# An antibody Fv against a Cyclobacteriaceae DUF4248 protein

The antibody covered a largely helical surface of a DUF4248 domain-containing protein from Cyclobacteriaceae, where aromatic and aliphatic side chains lay among basic residues and accessible backbone groups.

Target sequence: MAKRERSVIYAKDIMKITGRSKTYAYGLLKKIKAFFSKDNHQLVTIDEYARFHGIPVEKVMEYL

Starting design: VH: QVQLVQSGAEVKKPGASVKVSCKASGYTFDDYKINWVRQAPGQGLEWMGEINPEFDYTYYDEKFQGRVTMTRDTSISTAYMELSRLRSDDTAVYYCARSDYGSGNSLPYWGQGTTVTVSS VL: DIQMTQSPSFLSASVGDRVTITCRASQSISNFLAWYQQKPEKAPKRLIYKASSLQSGVPSRFSGSGSGTEFTLTISSLQPEDFATYYCQQLNNYPFTFGQGTKLEIK

Modelled complex:
């Protein structure tokens, strides 16, 4: 398995991946946290983002 | 109000293909995954696969790999499932269903089902 | 693949009875499990998601519990409209497999 250089995804990354607004990106992070039963202060990992969307981590990493 | 409306019943011969459509309304089509589930007469539910319309990415159950293709047309909010090389044990009701991210991808919204009959 | 085994496959009960249906996963699925009700000639209807969360509009006599590999759906006092087939589905790993179903019939 290729080693990852980062593990966290932020709103700016979602904007880059999707081409959508900051408001959309923050809203999406909130949905992903709810999906995984996380608190608001917890961070979202790249693995969680990939699983939420049903796509490979490698595809997410192509944008980052 | 979320709604999924499927294409009508089909009768096919063995060896043919069938393409079932699923037109979505009442939500932003690209934001949610579409699943395909079938049910043979008198049998249980069988998950076939899903498509993420935003990324145009699919996962298929290995049982159907090589015979199933799931696609979408975002301009008309429609998902498609095509099953090729049909055989009699493909006779079933085929459902599309929309996932819900807040519920761990479970399926709150289902189409009405499309009956596909494969007979010689 | 994660196999989902429901028990019992058939259950006969009377209006007013308390009913428990179980679902066993072949490996841990955390709480990524949903319960569906299906009546003849109809699409399935979601009752429970994430093992224990009740779908809005579903009567409170339905409840779900469990995590890991063992899950239960309980109907505390059966009503005439509850006679149907019930399915669990795991949503932890692809493919998102269903249990074989439990047909609940009137005694």
């Amino acid at each position: 398995m290729a080693k990852r250089e980062r593990s966290v995804i932020y709103a700016k990354d979602i904007m880059k991946i999707t081409g959508r607004s900051k408001t959309y990106a923050y809203g999406l992070l909130k949905k992903i946290k709810a999906f995984f039963s996380k608190d608001n202060h917890q961070l979202v990992t790249i693995d969680e983002y990939a699983r939420f969307h049903g796509i490979p981590v490698e595809k997410v990493m192509e944008y980052l | 109000q979320v709604q999924l409306v499927q294409s009508g019943a089909e009768v096919k011969k063995p060896g043919a293909s069938v393409k079932v459509s699923c037109k979505a309304s009442g939500y932003t089509f690209d934001d949610y995954k579409i699943n395909w589930v079938r049910q043979a007469p008198g049998q249980g539910l069988e998950w076939m696969g899903e498509i993420n319309p935003e990324f145009d990415y699919t996962y298929y159950d290995e049982k159907f790999q090589g015979r199933v293709t799931m696609t979408r047309d975002t301009s008309i909010s429609t998902a498609y499932m095509e099953l090729s090389r049909l055989r009699s044990d493909d006779t079933a009701v085929y459902y599309c269903a929309r996932s819900d991210y807040g519920s761990g991808n479970s399926l709150p919204y289902w189409g009405q089902g499309t009956t596909v009959t494969v007979s010689s | 693949d994660i196999q989902m085994t429901q028990s019992p496959s058939f259950l006969s009960a009377s209006v007013g009875d308390r009913v428990t249906i179980t679902c066993r996963a072949s490996q841990s699925i955390s709480n990524f499990l949903a319960w569906y009700q299906q009546k003849p000639e109809k699409a399935p209807k979601r009752l429970i998601y994430k093992a224990s969360s009740l779908q809005s509009g579903v009567p409170s006599r339905f409840s779900g519990s469990g995590s890991g590999t063992e899950f239960t759906l309980t109907i505390s006092s059966l009503q005439p409209e509850d006679f149907a087939t019930y399915y669990c589905q795991q949503l932890n790993n692809y493919p998102f497999t269903f249990g074989q179903g439990t047909k609940l019939e009137i005694k």

The antibody's heavy and light chains are marked H: and L:, target residues have no prefix, and numbering is sequential along each chain. All structures were predicted, and every effect on binding came from a model's assessment of the interface rather than from measurement.

At the start, the second heavy-chain loop covered Ile17 and the stretch from His53 to Pro56, while H:Asp31 and H:Glu54 formed salt bridges with Arg20. The third heavy-chain loop and the light chain met the patch around Phe35, Arg51 and Phe52.

1. L:K50R scored below the starting design. The lysine had hydrogen-bonded to Ser37 and the backbone of Ala34 and Phe35, whereas the arginine variant could not be placed reliably. A compact ammonium group may have suited this cluster of acceptors better than a broad, flat guanidinium.

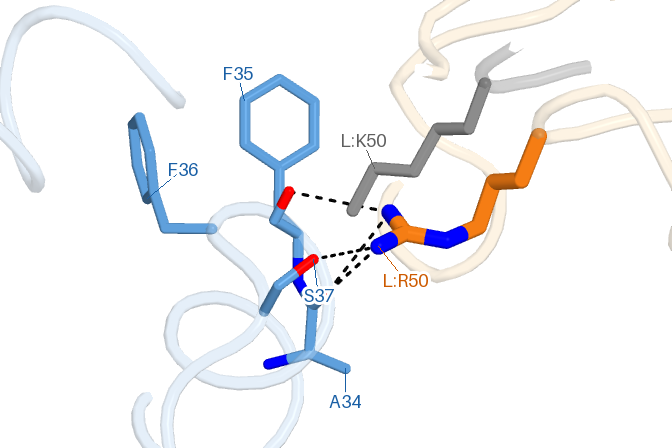
L:K50R beside Ala34, Phe35, Phe36 and Ser37, with the old side chain gray, the new one orange and target residues blue. In every panel, a dashed line is a polar contact in that particular model; the text goes by what most predictions agree on, which may be fewer bonds.

2. H:T58S scored above the starting design and was carried forward. Neither threonine nor serine touched the target consistently. Elsewhere, H:Phe55 gained contact with Tyr63 and L:Lys50 lost its bond to Ser37. Removing a methyl group may have let the loop settle differently, but the contacts gave no clear explanation.

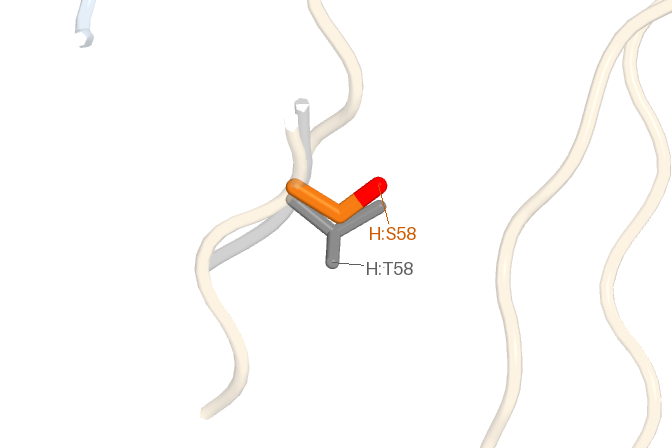
H:T58S, with no target residue near enough to be drawn.

3. H:Y57E with H:G104P was predicted to bind far more weakly than the best design so far. The tyrosine had rested on Ile55 and Pro56, and the glycine had grazed Phe35; the variant's position was uncertain. A charge beside nonpolar residues or a stiffened loop could each have been responsible.

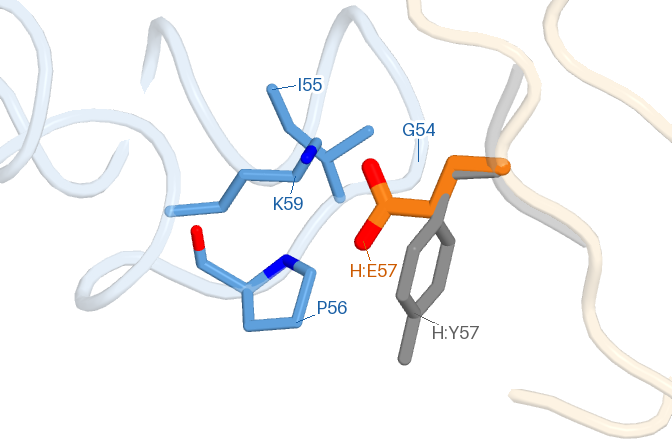
H:Y57E, with the variant laid onto the earlier pose, beside Gly54, Ile55, Pro56 and Lys59.

4. H:Y57W scored far below the best design so far. Tyrosine's fit against Ile55 and Pro56 gave way to a complex that could not be modelled with confidence. Aromatic character alone seemed insufficient, perhaps because the indole was too bulky or the tyrosine hydroxyl mattered.

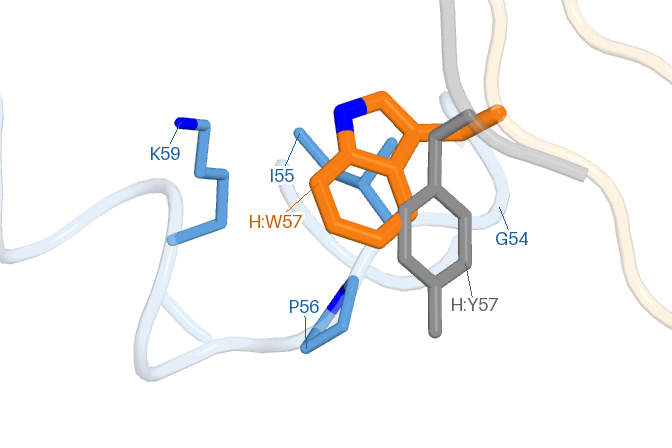
H:Y57W beside Gly54, Ile55, Pro56 and Lys59.

5. With H:K33Y, predicted binding was much weaker. Lysine had lain against His53 and donated a hydrogen bond to the backbone of Phe52. No dependable arrangement emerged for tyrosine, whose rigid ring probably could not follow the same path to that carbonyl.

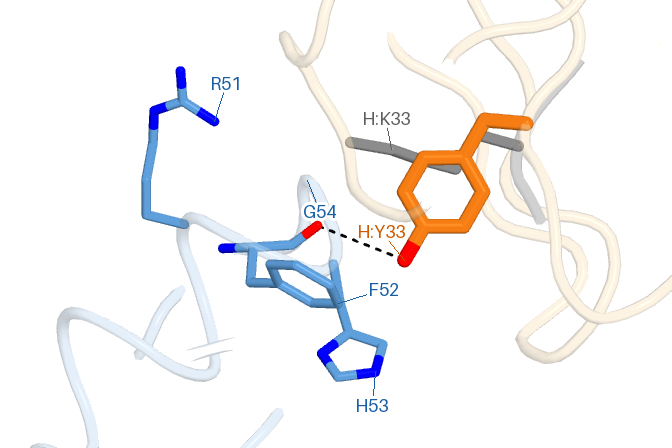
H:K33Y beside Arg51, Phe52, His53 and Gly54.

6. H:D31E with L:F32A scored below the best design so far. The longer acid switched its salt bridge from Arg20 to Lys31, while H:Asp30 took over Arg20. Alanine lost the phenyl ring's contacts with Phe35 and Arg51, and the bonds from L:Lys50 to the target backbone and from L:Asn92 to Arg51 disappeared. A loosened light chain was a plausible cause, although neither edit was tested alone.

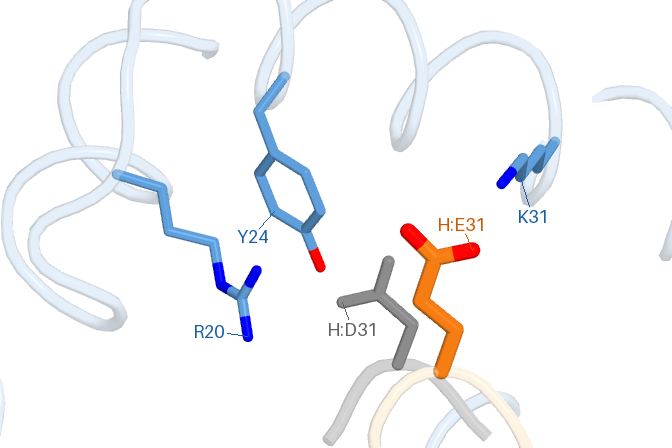
H:D31E beside Arg20, Tyr24 and Lys31.

7. H:Y101L with H:N105G was predicted to bind more tightly, and both edits were kept. Leucine retained tyrosine's contact with Phe52 and also reached Lys31, while glycine only brushed Phe35, where asparagine had packed. L:Phe32 traded Arg51 for Phe36, L:Lys50 regained Ser37, and L:Asn92 lost its bond to Arg51. Together, the smaller residues may have let the loop sit more comfortably against the helices.

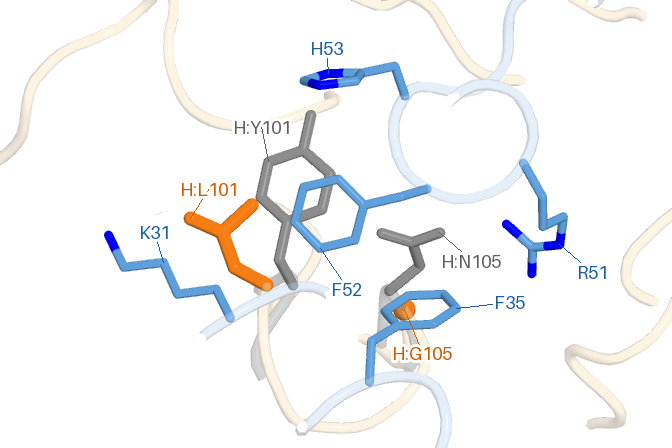
H:Y101L and H:N105G beside Lys31, Phe35, Arg51, Phe52 and His53.

8. The pair H:E54H and L:Y94T scored below the best design so far. In that design the glutamate had only skimmed Thr18, Tyr24 and His53, and histidine was similarly peripheral at Ile17 and Thr18. Threonine lost tyrosine's faint contacts with Arg51 and Gly54. Removing negative charge near a basic surface or shortening the light-chain residue might have mattered, but such marginal contacts settled little.

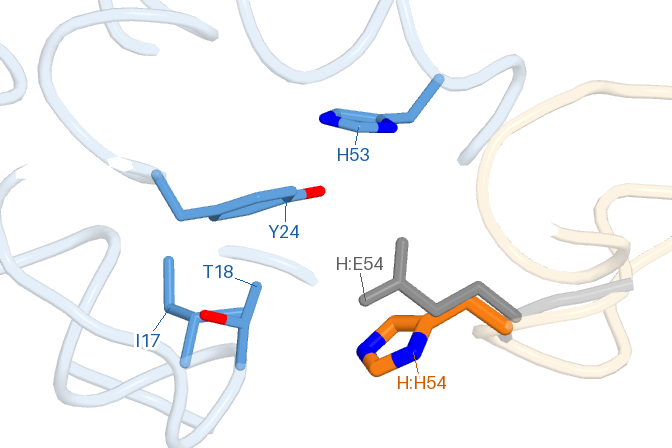
H:E54H beside Ile17, Thr18, Tyr24 and His53.

9. H:Y59H with L:F96H scored above the best design so far and replaced it. Where H:Tyr59 had leaned on Gly54, histidine hydrogen-bonded to that residue's backbone. L:His96 gave up phenylalanine's contact with Arg51, but L:Phe32 and L:Asn92 re-engaged the arginine, and H:Phe55 reached Lys59. Glycine leaves its backbone accessible, so a polar partner probably suited it, though the gain could not be assigned to either edit.

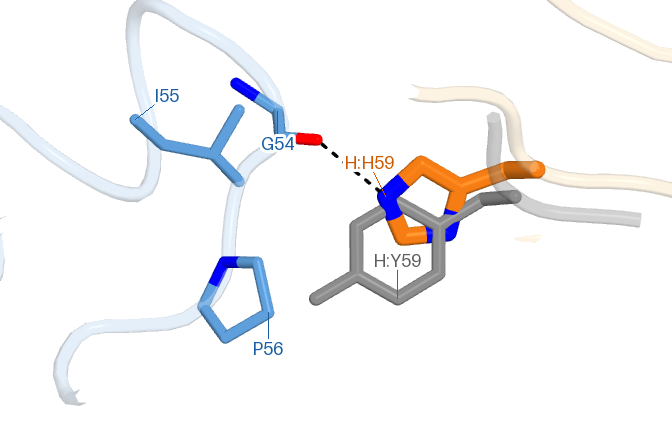
H:Y59H beside Gly54, Ile55 and Pro56.

10. H:F55I was predicted to bind much more weakly. Phenylalanine had nestled among Ile17, His53, Ile55 and Lys59, of which isoleucine kept only Ile55. A backbone hydrogen bond between H:Gly102 and Phe35 also vanished. Although still hydrophobic, the shorter, branched side chain apparently could not span the site.

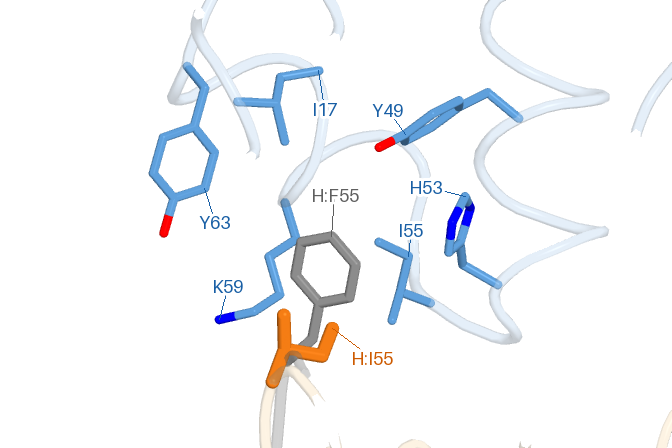
H:F55I among Ile17, Tyr49, His53, Ile55, Lys59 and Tyr63.

11. H:F55N scored far below the best design so far. Without the ring that had joined Ile17, His53, Ile55 and Lys59, the antibody had no well-defined placement. A small polar amide was presumably a poor match for this largely nonpolar site; alongside isoleucine, it suggested a need for a broad hydrophobic face.

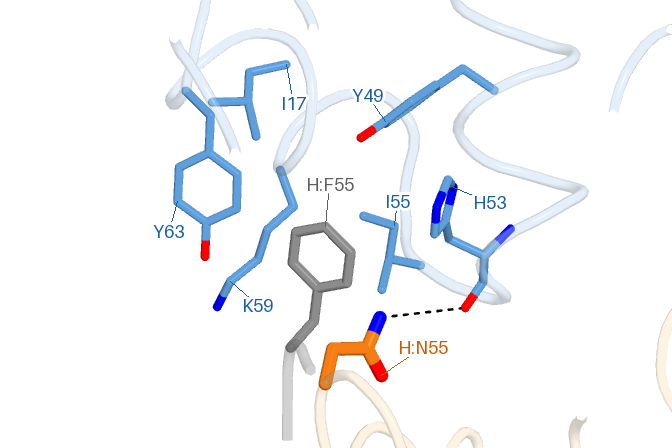
H:F55N among Ile17, Tyr49, His53, Ile55, Lys59 and Tyr63.

12. Combining H:Y57T with H:G105N gave far weaker predicted binding. Threonine held Ile55 but lost Pro56, while the restored asparagine pressed against Phe35, which glycine had merely approached. The result agreed with a preference for tyrosine's shape at H:57, but the renewed bulk at H:105 could also have contributed.

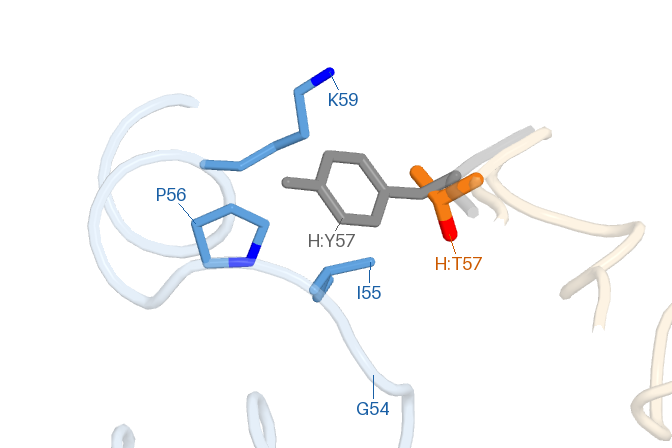
H:Y57T beside Gly54, Ile55, Pro56 and Lys59.

13. L:Y94V scored below the best design so far. Tyrosine had lain against Gly54, whereas valine made no lasting contact. The hydrogen bonds from H:Gly102 to Phe35 and from L:Asn92 to Arg51 were lost too. Like threonine earlier, valine was probably too short to reach the target.

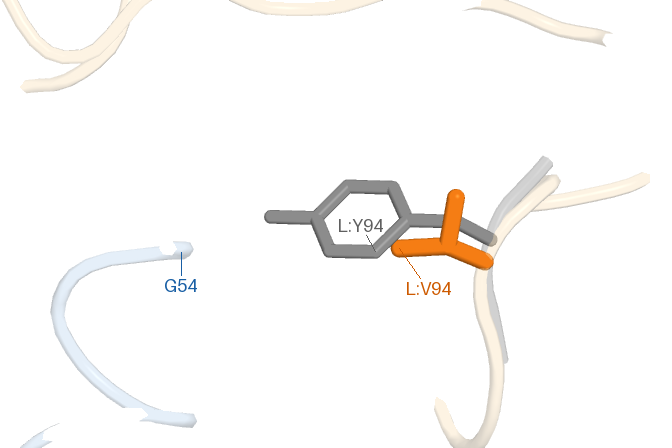
L:Y94V beside Gly54.

14. H:G104V was predicted to bind far more weakly. Valine made fuller contact with Phe35 than glycine had, and H:Ser103 gained a backbone bond to Phe52, but the bonds from H:Gly102 to Phe35 and from L:Lys50 to Ser37 broke. The branched residue may have reshaped the loop at a cost that its new contacts could not repay.

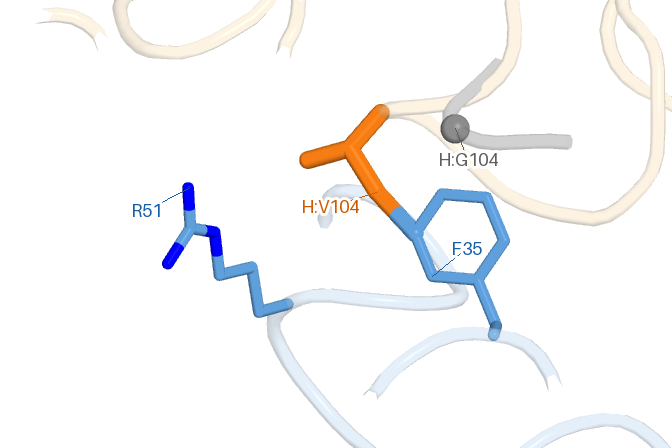
H:G104V beside Phe35 and Arg51, with the old binder laid onto the new pose.

15. L:F32Y scored about level with the best design so far and was not adopted. Tyrosine preserved the contacts with Phe35 and Arg51, though not Phe36. The ring seemed to supply the useful packing, with no evident benefit from the hydroxyl.

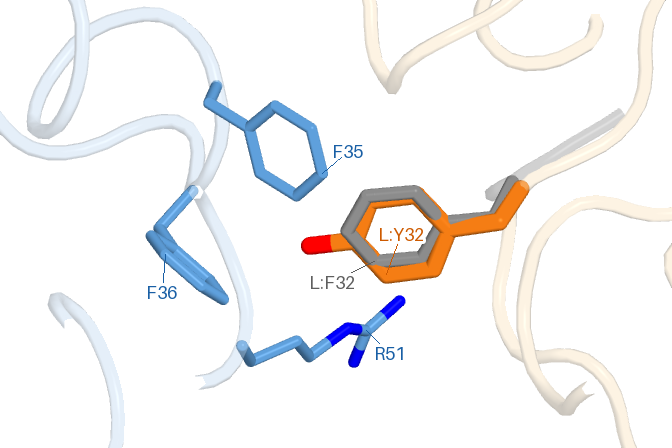
L:F32Y beside Phe35, Phe36 and Arg51.

The best design overall came from trial 9 and carried H:T58S, H:Y59H, H:Y101L, H:N105G and L:F96H. It scored far above the start, and its interface was predicted with confidence.

Final design: VH: QVQLVQSGAEVKKPGASVKVSCKASGYTFDDYKINWVRQAPGQGLEWMGEINPEFDYSHYDEKFQGRVTMTRDTSISTAYMELSRLRSDDTAVYYCARSDLGSGGSLPYWGQGTTVTVSS VL: DIQMTQSPSFLSASVGDRVTITCRASQSISNFLAWYQQKPEKAPKRLIYKASSLQSGVPSRFSGSGSGTEFTLTISSLQPEDFATYYCQQLNNYPHTFGQGTKLEIK

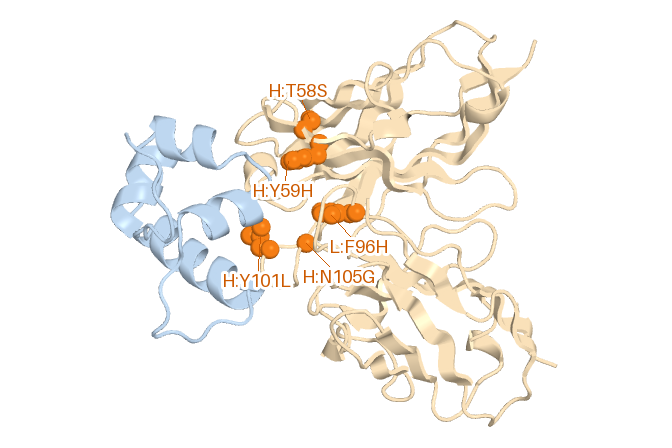
The final complex, with the target pale blue, the binder pale orange and side chains that differ from the start shown as orange spheres.

The predictions favored aromatic rings matched to the target's nonpolar patches: H:Phe55 among Ile17, His53 and Ile55, H:Tyr57 over Ile55 and Pro56, L:Tyr94 against Gly54, and phenylalanine or tyrosine at L:32 against Phe35. Around these they favored hydrogen bonds to the target backbone from H:Lys33 and L:Lys50. H:Asn52 bonded to the His53 backbone, L:Asn92 and the L:Leu91 backbone held Arg51, and acids at H:31 and H:54 paired with Arg20, although none of these was tested singly.

Serine was preferred at H:58. H:Leu101 with H:Gly105, and H:His59 with L:His96, were supported only as pairs. The predictions argued against shrinking the rings at H:55 and L:94, enlarging the one at H:57, exchanging either lysine for something bulkier, or replacing H:Gly104, whose small size and flexibility probably helped H:Gly102 meet the backbone of Phe35.